User: What is the target, and where does the antibody sit on it?

Model: It is uS15, a protein of the small ribosomal subunit. The site is mostly helical, with a hydrophobic patch bordered by charged side chains, and includes the C-terminal tail.

User: Here is the target: MPITKEEKQKVIQEFARFPGDTGSTEVQVALLTLRINRLSEHLKVHKKDHHSHRGLLMMVGQRRRLLRYLQREDPERYRALIEKLGIRG

And the starting antibody Fv: VH: EVQLVQSGAEVKKPGDSLKISCKGSGYSFTFSYIGWVRQKPGKGLEWMGIIDAFDSDTRYSPSSLGQVSISVDKSISTAYLQWSSLKASDTAMYYCARLTQDVTPGGIYYYLAYWGQGTLVTVSS VL: QSVLTQPPSVSAAPGQKVTISCSGSNSNIENNYMSWYQQLPETAPKLLIYENSNRASGIPDRFSGSKSGTSATLGITGLQTGDEADYYCGTWLISEDLWVFGTGTKVTVL

Structure prediction before any mutation:
């Protein structure tokens, strides 16, 4: 279930910190969250897909590192982001 | 801040249709999972079902399947719970809740971090 | 459907400790995180404990949670009249792809 260009762009616009922002921590975390959620749905049906499960864990680790970075550098942006996304960092 | 504001109390008769709402603010609707919880008078909390606001994928508890419909309107960040024909046994308090997701090596789990204020539905002849 | 069983009621005097058990009928509890919810009279539930033992924001440390095997426990020390409420455990059942609440426990302060 690949992520469409339209879905990606909607998430970028929703989390951009300024017009044209495609690379801030918020945008990166939001895009990872979209990918994590989509892969999680895939794994509910394909429970023996160990390759995709490993990919899920790698993306979760990457998101955690970005969140820890944001938490250290700007705790208010961190708190707003996890609340907006509905995730635990 | 995250807020879930539900529609007001309803007094209905058996056979009436009804649609109650749960409007969210302060969060991304794109990433929202919204659940509905029923509490009949003097009883405990009972899970009814969940909707993924991103694609409207919906899961119902066995007791709710075929009895109610859960839906969303993304344009106004609102989730709905709907009956086509109410029964007296539908008299209850109905809560919406926004789930928080945590992803672990063992799987994905959720907890109910934010709650609406409740909508009392009274169905009497 | 899986059932999370709680005692119907517990009671104690102010300042005392109460514990509330939450027992499952299958091993999904062993592999899942439990959360606990407080419902004060005529109010919506609110999150107390998530991930078995972590307190939600603003919850005092006299509320504690733990899990062992197929059972989870909520502890309330220093019981206060404001703690008089219904308490529910809950978890996401991965095998069922659904949420389940415990049967609920009424805490009475004597």
């Amino acid at each position: 279930m690949p992520i469409t260009k339209e879905e990606k762009q909607k998430v970028i616009q929703e989390f951009a910190r300024f017009p044209g922002d495609t690379g801030s921590t918020e945008v990166q975390v939001a895009l990872l969250t979209l990918r994590i959620n989509r892969l999680s749905e895939h794994l509910k049906v394909h429970k023996k897909d160990h390759h995709s499960h490993r990919g899920l864990l790698m993306m979760v680790g990457q998101r955690r590192r970005l969140l820890r970075y944001l938490q250290r550098e700007d705790p208010e942006r961190y708190r707003a982001l996890i609340e907006k996304l509905g995730i635990r960092g | 801040e995250v807020q879930l504001v539900q529609s007001g109390a309803e007094v209905k008769k058996p056979g009436d249709s009804l649609k109650i709402s749960c409007k969210g603010s302060g969060y991304s609707f794109t990433f929202s999972y919204i659940g509905w919880v029923r509490q009949k008078p003097g009883k405990g909390l009972e899970w009814m079902g969940i909707i993924d606001a991103f694609d409207s994928d919906t899961r119902y508890s066995p007791s709710s399947l075929g009895q109610v419909s859960i839906s969303v309107d993304k344009s106004i960040s609102t989730a709905y719970l709907q009956w086509s024909s109410l029964k007296a046994s539908d008299t209850a308090m109905y809560y919406c809740a926004r789930l928080t997701q945590d992803v672990t090596p063992g799987g994905i789990y959720y907890y109910l971090a934010y709650w609406g204020q409740g909508t009392l539905v009274t169905v009497s002849s | 459907q899986s059932v999370l069983t709680q005692p119907p009621s517990v009671s104690a005097a102010p300042g005392q400790k109460v514990t509330i058990s939450c027992s499952g009928s299958n091993s999904n509890i062993e592999n899942n995180y439990m959360s606990w919810y407080q419902q004060l009279p005529e109010t919506a539930p609110k999150l107390l404990i998530y991930e078995n033992s972590n307190r939600a924001s603003g919850i005092p440390d006299r509320f504690s949670g733990s899990k062992s095997g197929t059972s989870a426990t909520l502890g309330i020390t220093g019981l206060q009249t404001g703690d008089e409420a219904d308490y529910y455990c809950g978890t996401w059942l991965i095998s069922e792809d659904l949420w389940v609440f415990g049967t609920g426990t009424k805490v009475t302060v004597l």

How should I read the results?

Model: Every structure and every statement about binding comes from computation, not measurement. Numbering runs sequentially along each chain, without an antibody scheme. Each variant is compared with the parent sequence, the best design up to that point.

User: What does heavy-chain G106R do in CDR-H3, where the glycine has no steady target contact?

Model: Predicted binding is stronger, and Arg106 joins the parent sequence. It makes no steady contact either, but heavy-chain Pro105 gains a backbone hydrogen bond to target His53, while light-chain Tyr50 loosens from target Arg88. Replacing a flexible glycine may favor a useful loop shape.

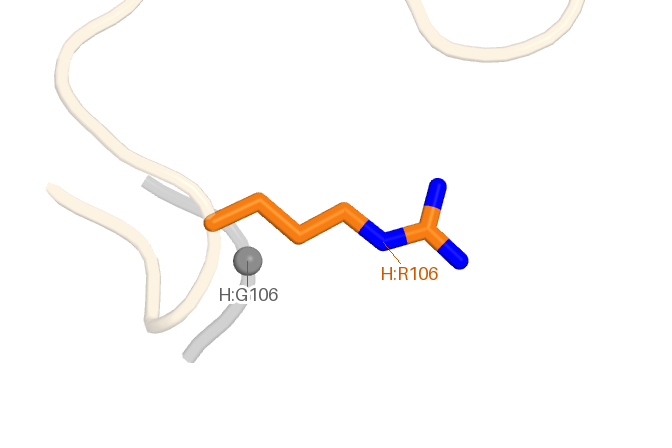
Heavy-chain G106R, with no target residue near enough to draw; close-ups show old side chains in gray, new ones in orange and target residues in blue. Here and below, any dashes link polar atoms that lie close in one sampled model; the description keeps to bonds found in a majority of the models.

User: What about heavy-chain F31V with R98S? Phe31 in CDR-H1 lies against target Val11, Phe15, Ala30, Thr33, Leu34 and Leu85, and Arg98 hydrogen-bonds to the backbone of target Glu83 and Lys84.

Model: Predicted affinity is much lower, and no reliable complex emerges. Valine probably underfills the hydrophobic patch, and serine is likely too short to reach that backbone. Either could be responsible.

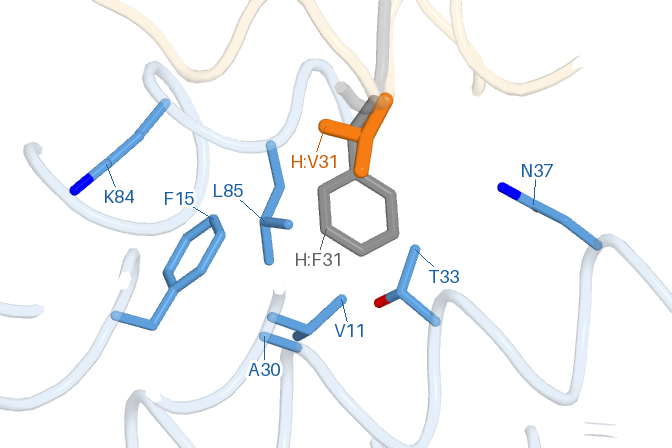
Heavy-chain F31V overlaid on the parent pose, near target Val11, Phe15, Thr33 and Leu85.

User: In the parent sequence, light-chain Glu51 in CDR-L2 forms a salt bridge with target Arg88. How does E51N fare?

Model: It falls far behind in the prediction, with its placement uncertain. Asparagine is shorter and uncharged, which suggests that the tail's arginine needs an acidic partner.

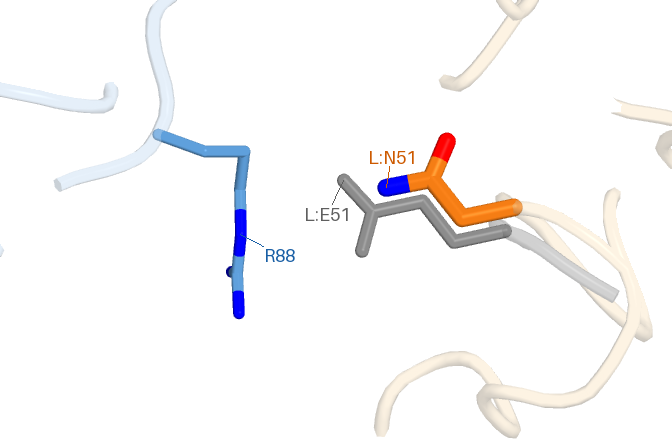
Light-chain E51N beside target Arg88.

User: Take heavy-chain T30H with P105T. Thr30 hydrogen-bonds to target Glu14, and Pro105 contacts target His53 and Leu57.

Model: The pair is predicted to be neutral, so the parent sequence stays. His30 keeps the Glu14 bond, and Thr105 still meets Leu57 but loses the His53 bond. Heavy-chain Tyr111 and light-chain Tyr50 settle against target Arg88, perhaps compensating.

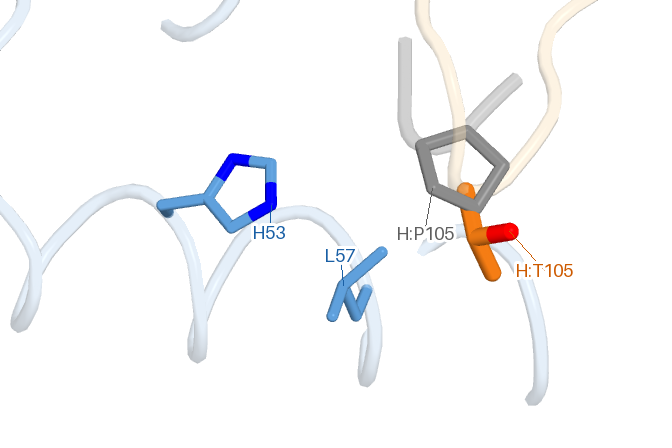
Heavy-chain P105T with target His53 and Leu57.

User: And heavy-chain S28D with D57R? Ser28 hydrogen-bonds to target Glu14 and the Lys84 backbone and touches Phe15. Asp57 in CDR-H2 has no steady contact.

Model: Together they are expected to hurt badly, and the model cannot place the antibody with confidence. Asp28 would set a negative charge against Glu14, a plausible cause, though Arg57 may contribute.

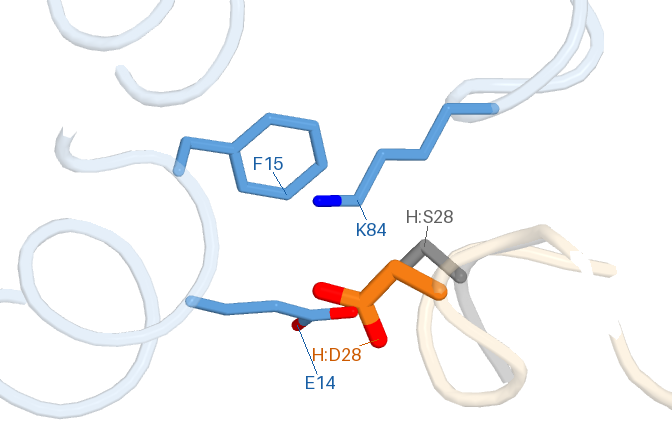
Heavy-chain S28D overlaid on the parent pose, near target Glu14, Phe15 and Lys84.

User: Heavy-chain Thr100 in CDR-H3 rests on target Gly86 and Ile87. What happens with T100N?

Model: Predicted binding is far weaker, without a dependable pose. Threonine's compact, branched side chain probably fits this stretch of tail better than a more polar amide.

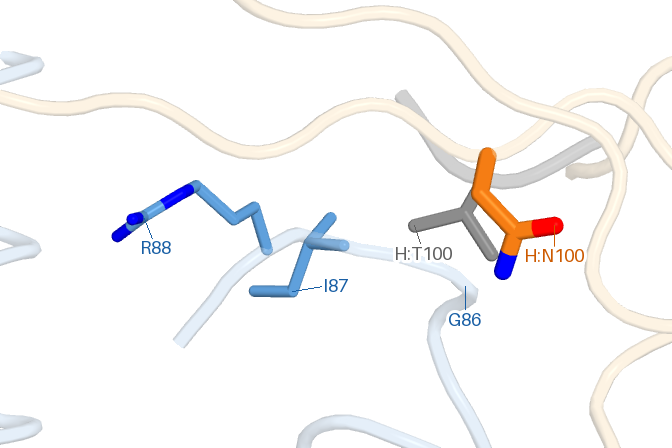
Heavy-chain T100N overlaid on the parent pose, near target Gly86, Ile87 and Arg88.

User: Light-chain Tyr50, a framework residue, only grazes target Arg88. What does Y50A do?

Model: It is predicted to be strongly deleterious, leaving the binding mode unresolved. So light a contact does not explain that. The ring may support neighboring loops or help enclose Arg88.

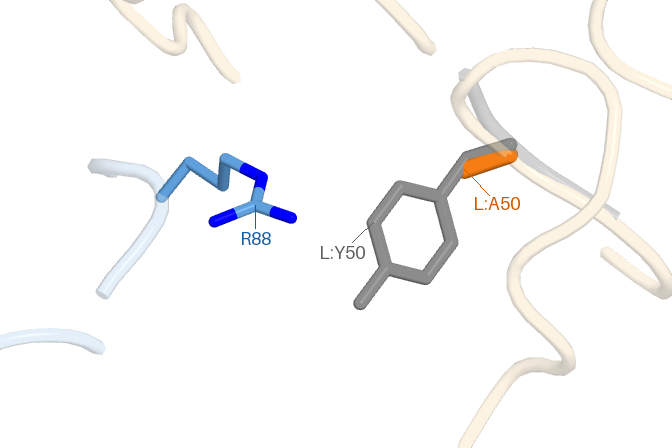
Light-chain Y50A overlaid on the parent pose, near target Arg88.

User: How about heavy-chain F54H, at the CDR-H2 residue that leans on target Glu7 and Leu34?

Model: Predicted affinity drops sharply, and no convincing pose forms. Histidine keeps a ring but is smaller and more polar, so it likely covers Leu34 less well.

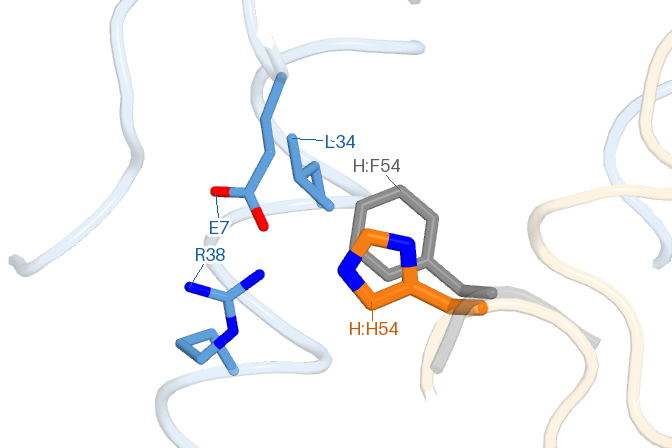
Heavy-chain F54H overlaid on the parent pose, near target Glu7, Leu34 and Arg38.

User: What does heavy-chain F31M do, replacing the ring in the patch around target Phe15, Leu34 and Leu85?

Model: The variant comes out far behind in the prediction and has no trustworthy pose. Methionine is hydrophobic too, but in this parent sequence its flexible chain may not substitute for the ring's broad surface.

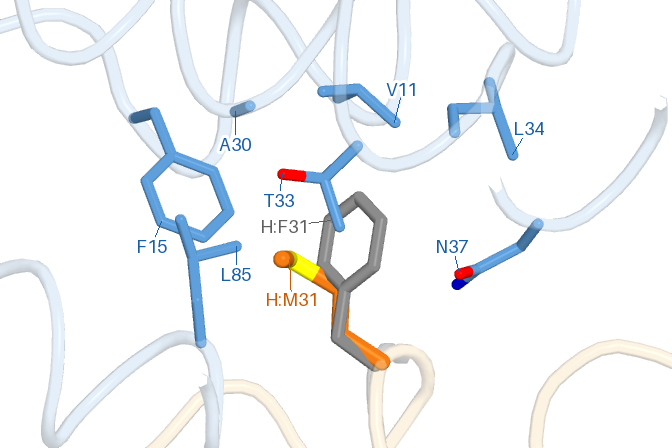
Heavy-chain F31M overlaid on the parent pose, near target Val11, Phe15, Leu34 and Leu85.

User: What about light-chain Y50Q, at the tyrosine that brushes target Arg88?

Model: This is expected to hurt severely, and the complex is poorly defined. Neither alanine nor a longer polar side chain stands in for tyrosine, so the aromatic bulk probably matters structurally.

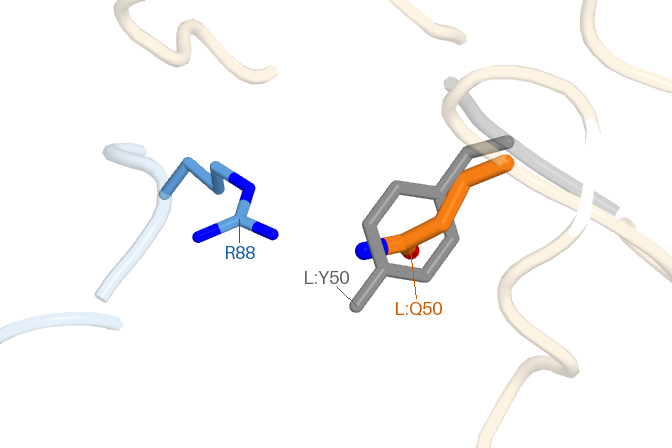
Light-chain Y50Q overlaid on the parent pose, near target Arg88.

User: Suppose heavy-chain F31M comes with P105E. Phe31 covers the hydrophobic patch, and Pro105 contacts target His53 and Leu57.

Model: Predicted binding is much stronger, and both replacements enter the parent sequence. Met31 keeps target Phe15, Thr33, Leu34 and Leu85 but gives up Val11 and Ala30, while Glu105 scarcely reaches Leu57. Heavy-chain Phe54 picks up Val11, heavy-chain Tyr33 meets target Asn37 and hydrogen-bonds to Glu41, and heavy-chain Ile108 leaves target Ser40.

Since F31M alone is predicted to be deleterious, its effect depends on context. Glu105 may let the loops reseat, but it is never tested alone, and its own contacts do not explain the gain.

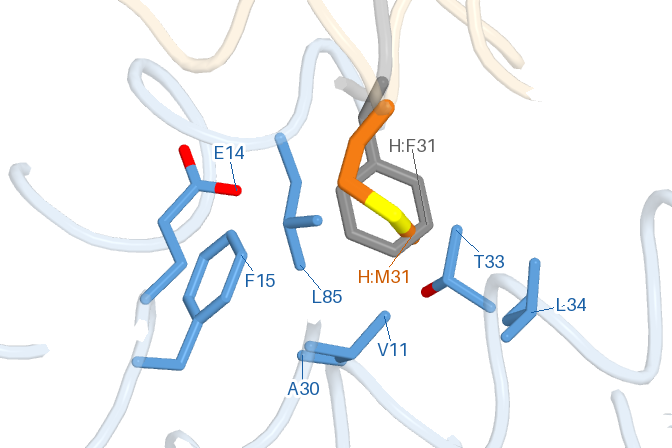
Heavy-chain F31M among target Val11, Phe15, Thr33, Leu34 and Leu85.

User: Light-chain Asp97 in CDR-L3 makes a salt bridge with target Lys44. How does D97Y do?

Model: Predicted affinity is far lower. Tyr97 still touches Lys44 but cannot pair with its charge, and light-chain Glu51 loses its salt bridge to target Arg88. The bulky ring may disturb how the light chain sits.

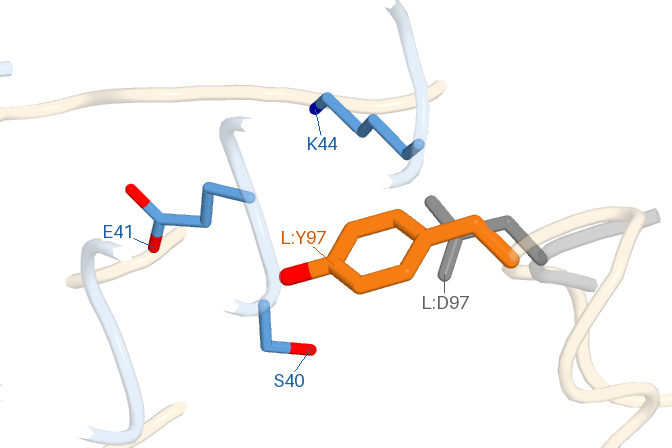
Light-chain D97Y with target Ser40, Glu41 and Lys44.

User: And light-chain D97Q with heavy-chain D102Y? Asp97 pairs with target Lys44, and Asp102 lies against target Arg88.

Model: Predicted binding is essentially unchanged, and neither replacement is kept. Gln97 touches Lys44 without a salt bridge, Tyr102 makes only slight contact with Arg88, and heavy-chain Tyr111 moves against that arginine. The Lys44 salt bridge thus seems dispensable here, so lost charge alone may not explain the Tyr97 result.

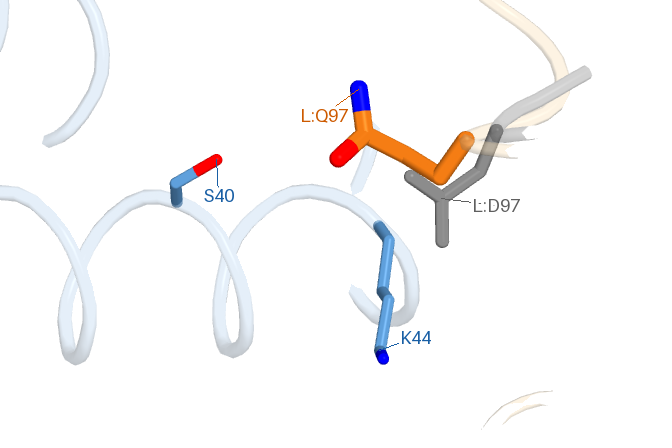
Light-chain D97Q with target Ser40 and Lys44.

User: Heavy-chain Asp52 in CDR-H2 presses against target Glu41, a like charge. What does D52I do?

Model: It comes out level in the prediction and is not carried forward. Ile52 keeps the contact without the repulsion, and heavy-chain Arg59 gains a salt bridge to Glu41. However, heavy-chain Arg98 loses its bond to target Lys84, and heavy-chain Asp55 and light-chain Asp97 end up near target Glu7 and Glu41, respectively. These changes may cancel.

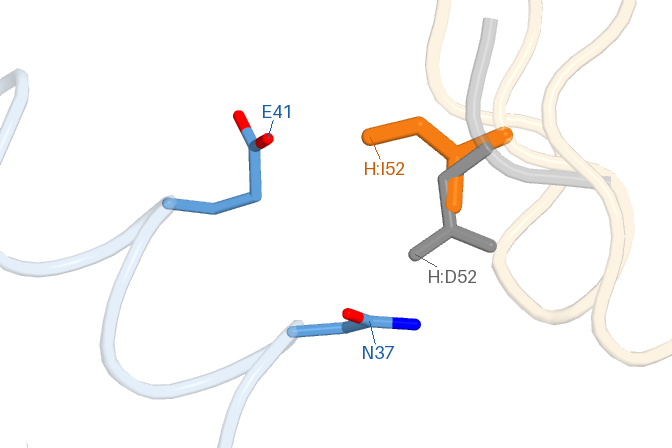
Heavy-chain D52I with target Asn37 and Glu41.

User: Consider heavy-chain Q101M with D102N. Gln101 hydrogen-bonds to target Asn37 and Arg63, touches Ile87, and pairs its backbone with Gly86 and Arg88. Asp102 rests on Arg88.

Model: The combination is predicted to be highly deleterious, with no credible docking arrangement. Methionine cannot reproduce the amide's hydrogen bonds, making it the likelier cause, though the two replacements are not separated.

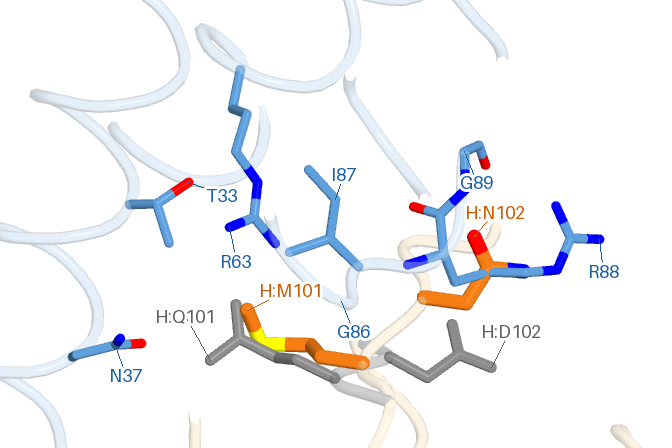
Heavy-chain Q101M and D102N overlaid on the parent pose, near target Asn37, Arg63, Gly86, Ile87 and Arg88.

User: What about heavy-chain M31F with D57N? Met31 sits in the hydrophobic patch, and Asp57 now lies against target Glu41 and forms a salt bridge with Lys44.

Model: Predicted binding is weaker. Phe31 regains target Val11 and Ala30, Asn57 hydrogen-bonds to Glu41, and heavy-chain Tyr114 bonds to target Glu83. Lost are Asp57's salt bridge, heavy-chain Tyr33's bond to Glu41 and heavy-chain Phe54's contact with Val11. Those losses may outweigh the gains, but neither replacement can be singled out.

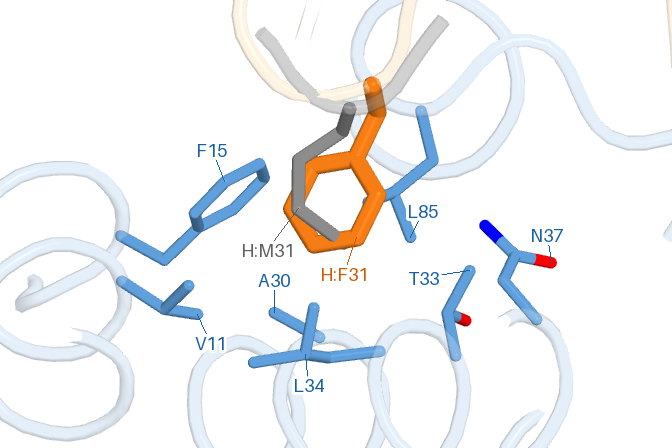
Heavy-chain M31F among target Val11, Phe15, Ala30, Leu34 and Leu85.

User: How does heavy-chain T30Y with R98Q fare? Thr30 bonds to target Glu14, and Arg98 to the backbone of target Glu83 and Lys84.

Model: It lands far behind in the prediction, and its pose is unreliable. Tyrosine may crowd Glu14, while glutamine lacks arginine's reach and charge. Both variants lacking Arg98 fare poorly, but each carries a second replacement.

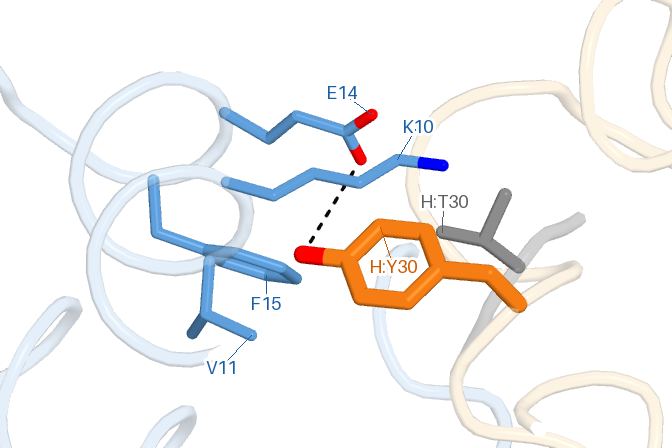
Heavy-chain T30Y overlaid on the parent pose, near target Lys10, Val11, Glu14 and Phe15.

User: Heavy-chain Tyr33 in CDR-H1 touches target Asn37 and hydrogen-bonds to Glu41. What does Y33D do?

Model: Predicted affinity is much lower. Asp33 holds no steady contact and the pose shifts, separating heavy-chain Thr30, Asp55 and Asp57 from target Glu14, Arg38 and Glu41, respectively. A short acid probably cannot span the gap, and it adds negative charge near Glu41.

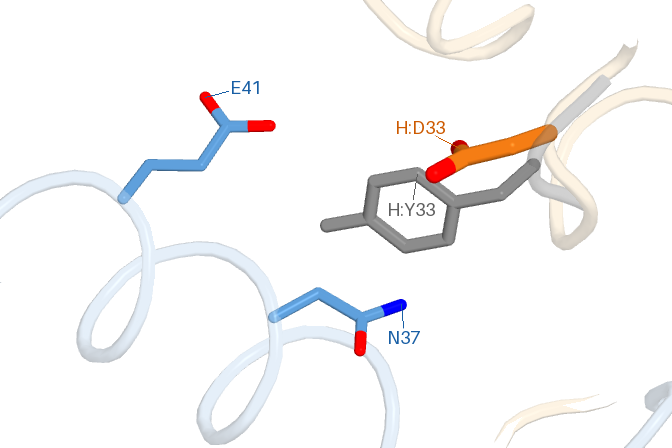
Heavy-chain Y33D with target Asn37 and Glu41.

User: Which design is best overall?

Model: The one with heavy-chain F31M, P105E and G106R. It has a confidently modelled interface and far stronger predicted binding than the start.

Its sequence is: VH: EVQLVQSGAEVKKPGDSLKISCKGSGYSFTMSYIGWVRQKPGKGLEWMGIIDAFDSDTRYSPSSLGQVSISVDKSISTAYLQWSSLKASDTAMYYCARLTQDVTERGIYYYLAYWGQGTLVTVSS VL: QSVLTQPPSVSAAPGQKVTISCSGSNSNIENNYMSWYQQLPETAPKLLIYENSNRASGIPDRFSGSKSGTSATLGITGLQTGDEADYYCGTWLISEDLWVFGTGTKVTVL

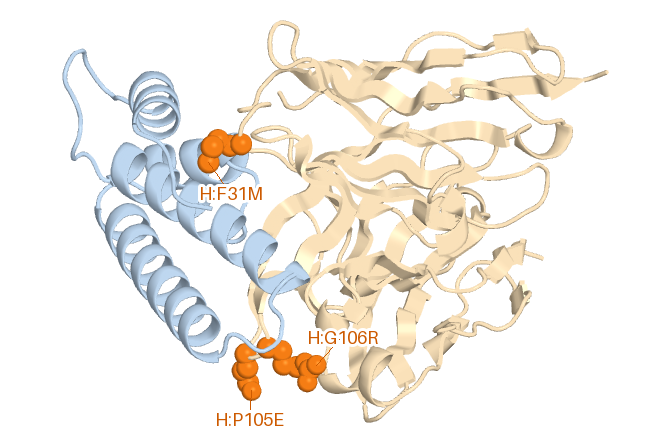
The final complex, with the target pale blue, the antibody pale orange and side chains differing from the start as orange spheres.

User: What does this target want from a binder?

Model: The predictions favor hydrophobic cover around target Phe15, Leu34 and Leu85, supplied by heavy-chain Phe54 and position 31, where methionine is favored only alongside Glu105. At the edges, they favor heavy-chain Ser28 and Thr30 donating hydrogen bonds to target Glu14, and heavy-chain Tyr33 reaching Glu41.

At the target's C-terminal end, they favor compact heavy-chain Thr100, the hydrogen-bonding Gln101 and probably Arg98, with acidic light-chain Glu51 and aromatic Tyr50 beside target Arg88. Heavy-chain Arg106 and Glu105 seem to act indirectly.

Heavy-chain positions 52 and 102 appear more tolerant. The predictions disfavor new acids facing target Glu41 and probably Glu14, a bulky ring at light-chain 97, and smaller, more polar replacements for heavy-chain Phe54 or light-chain Tyr50.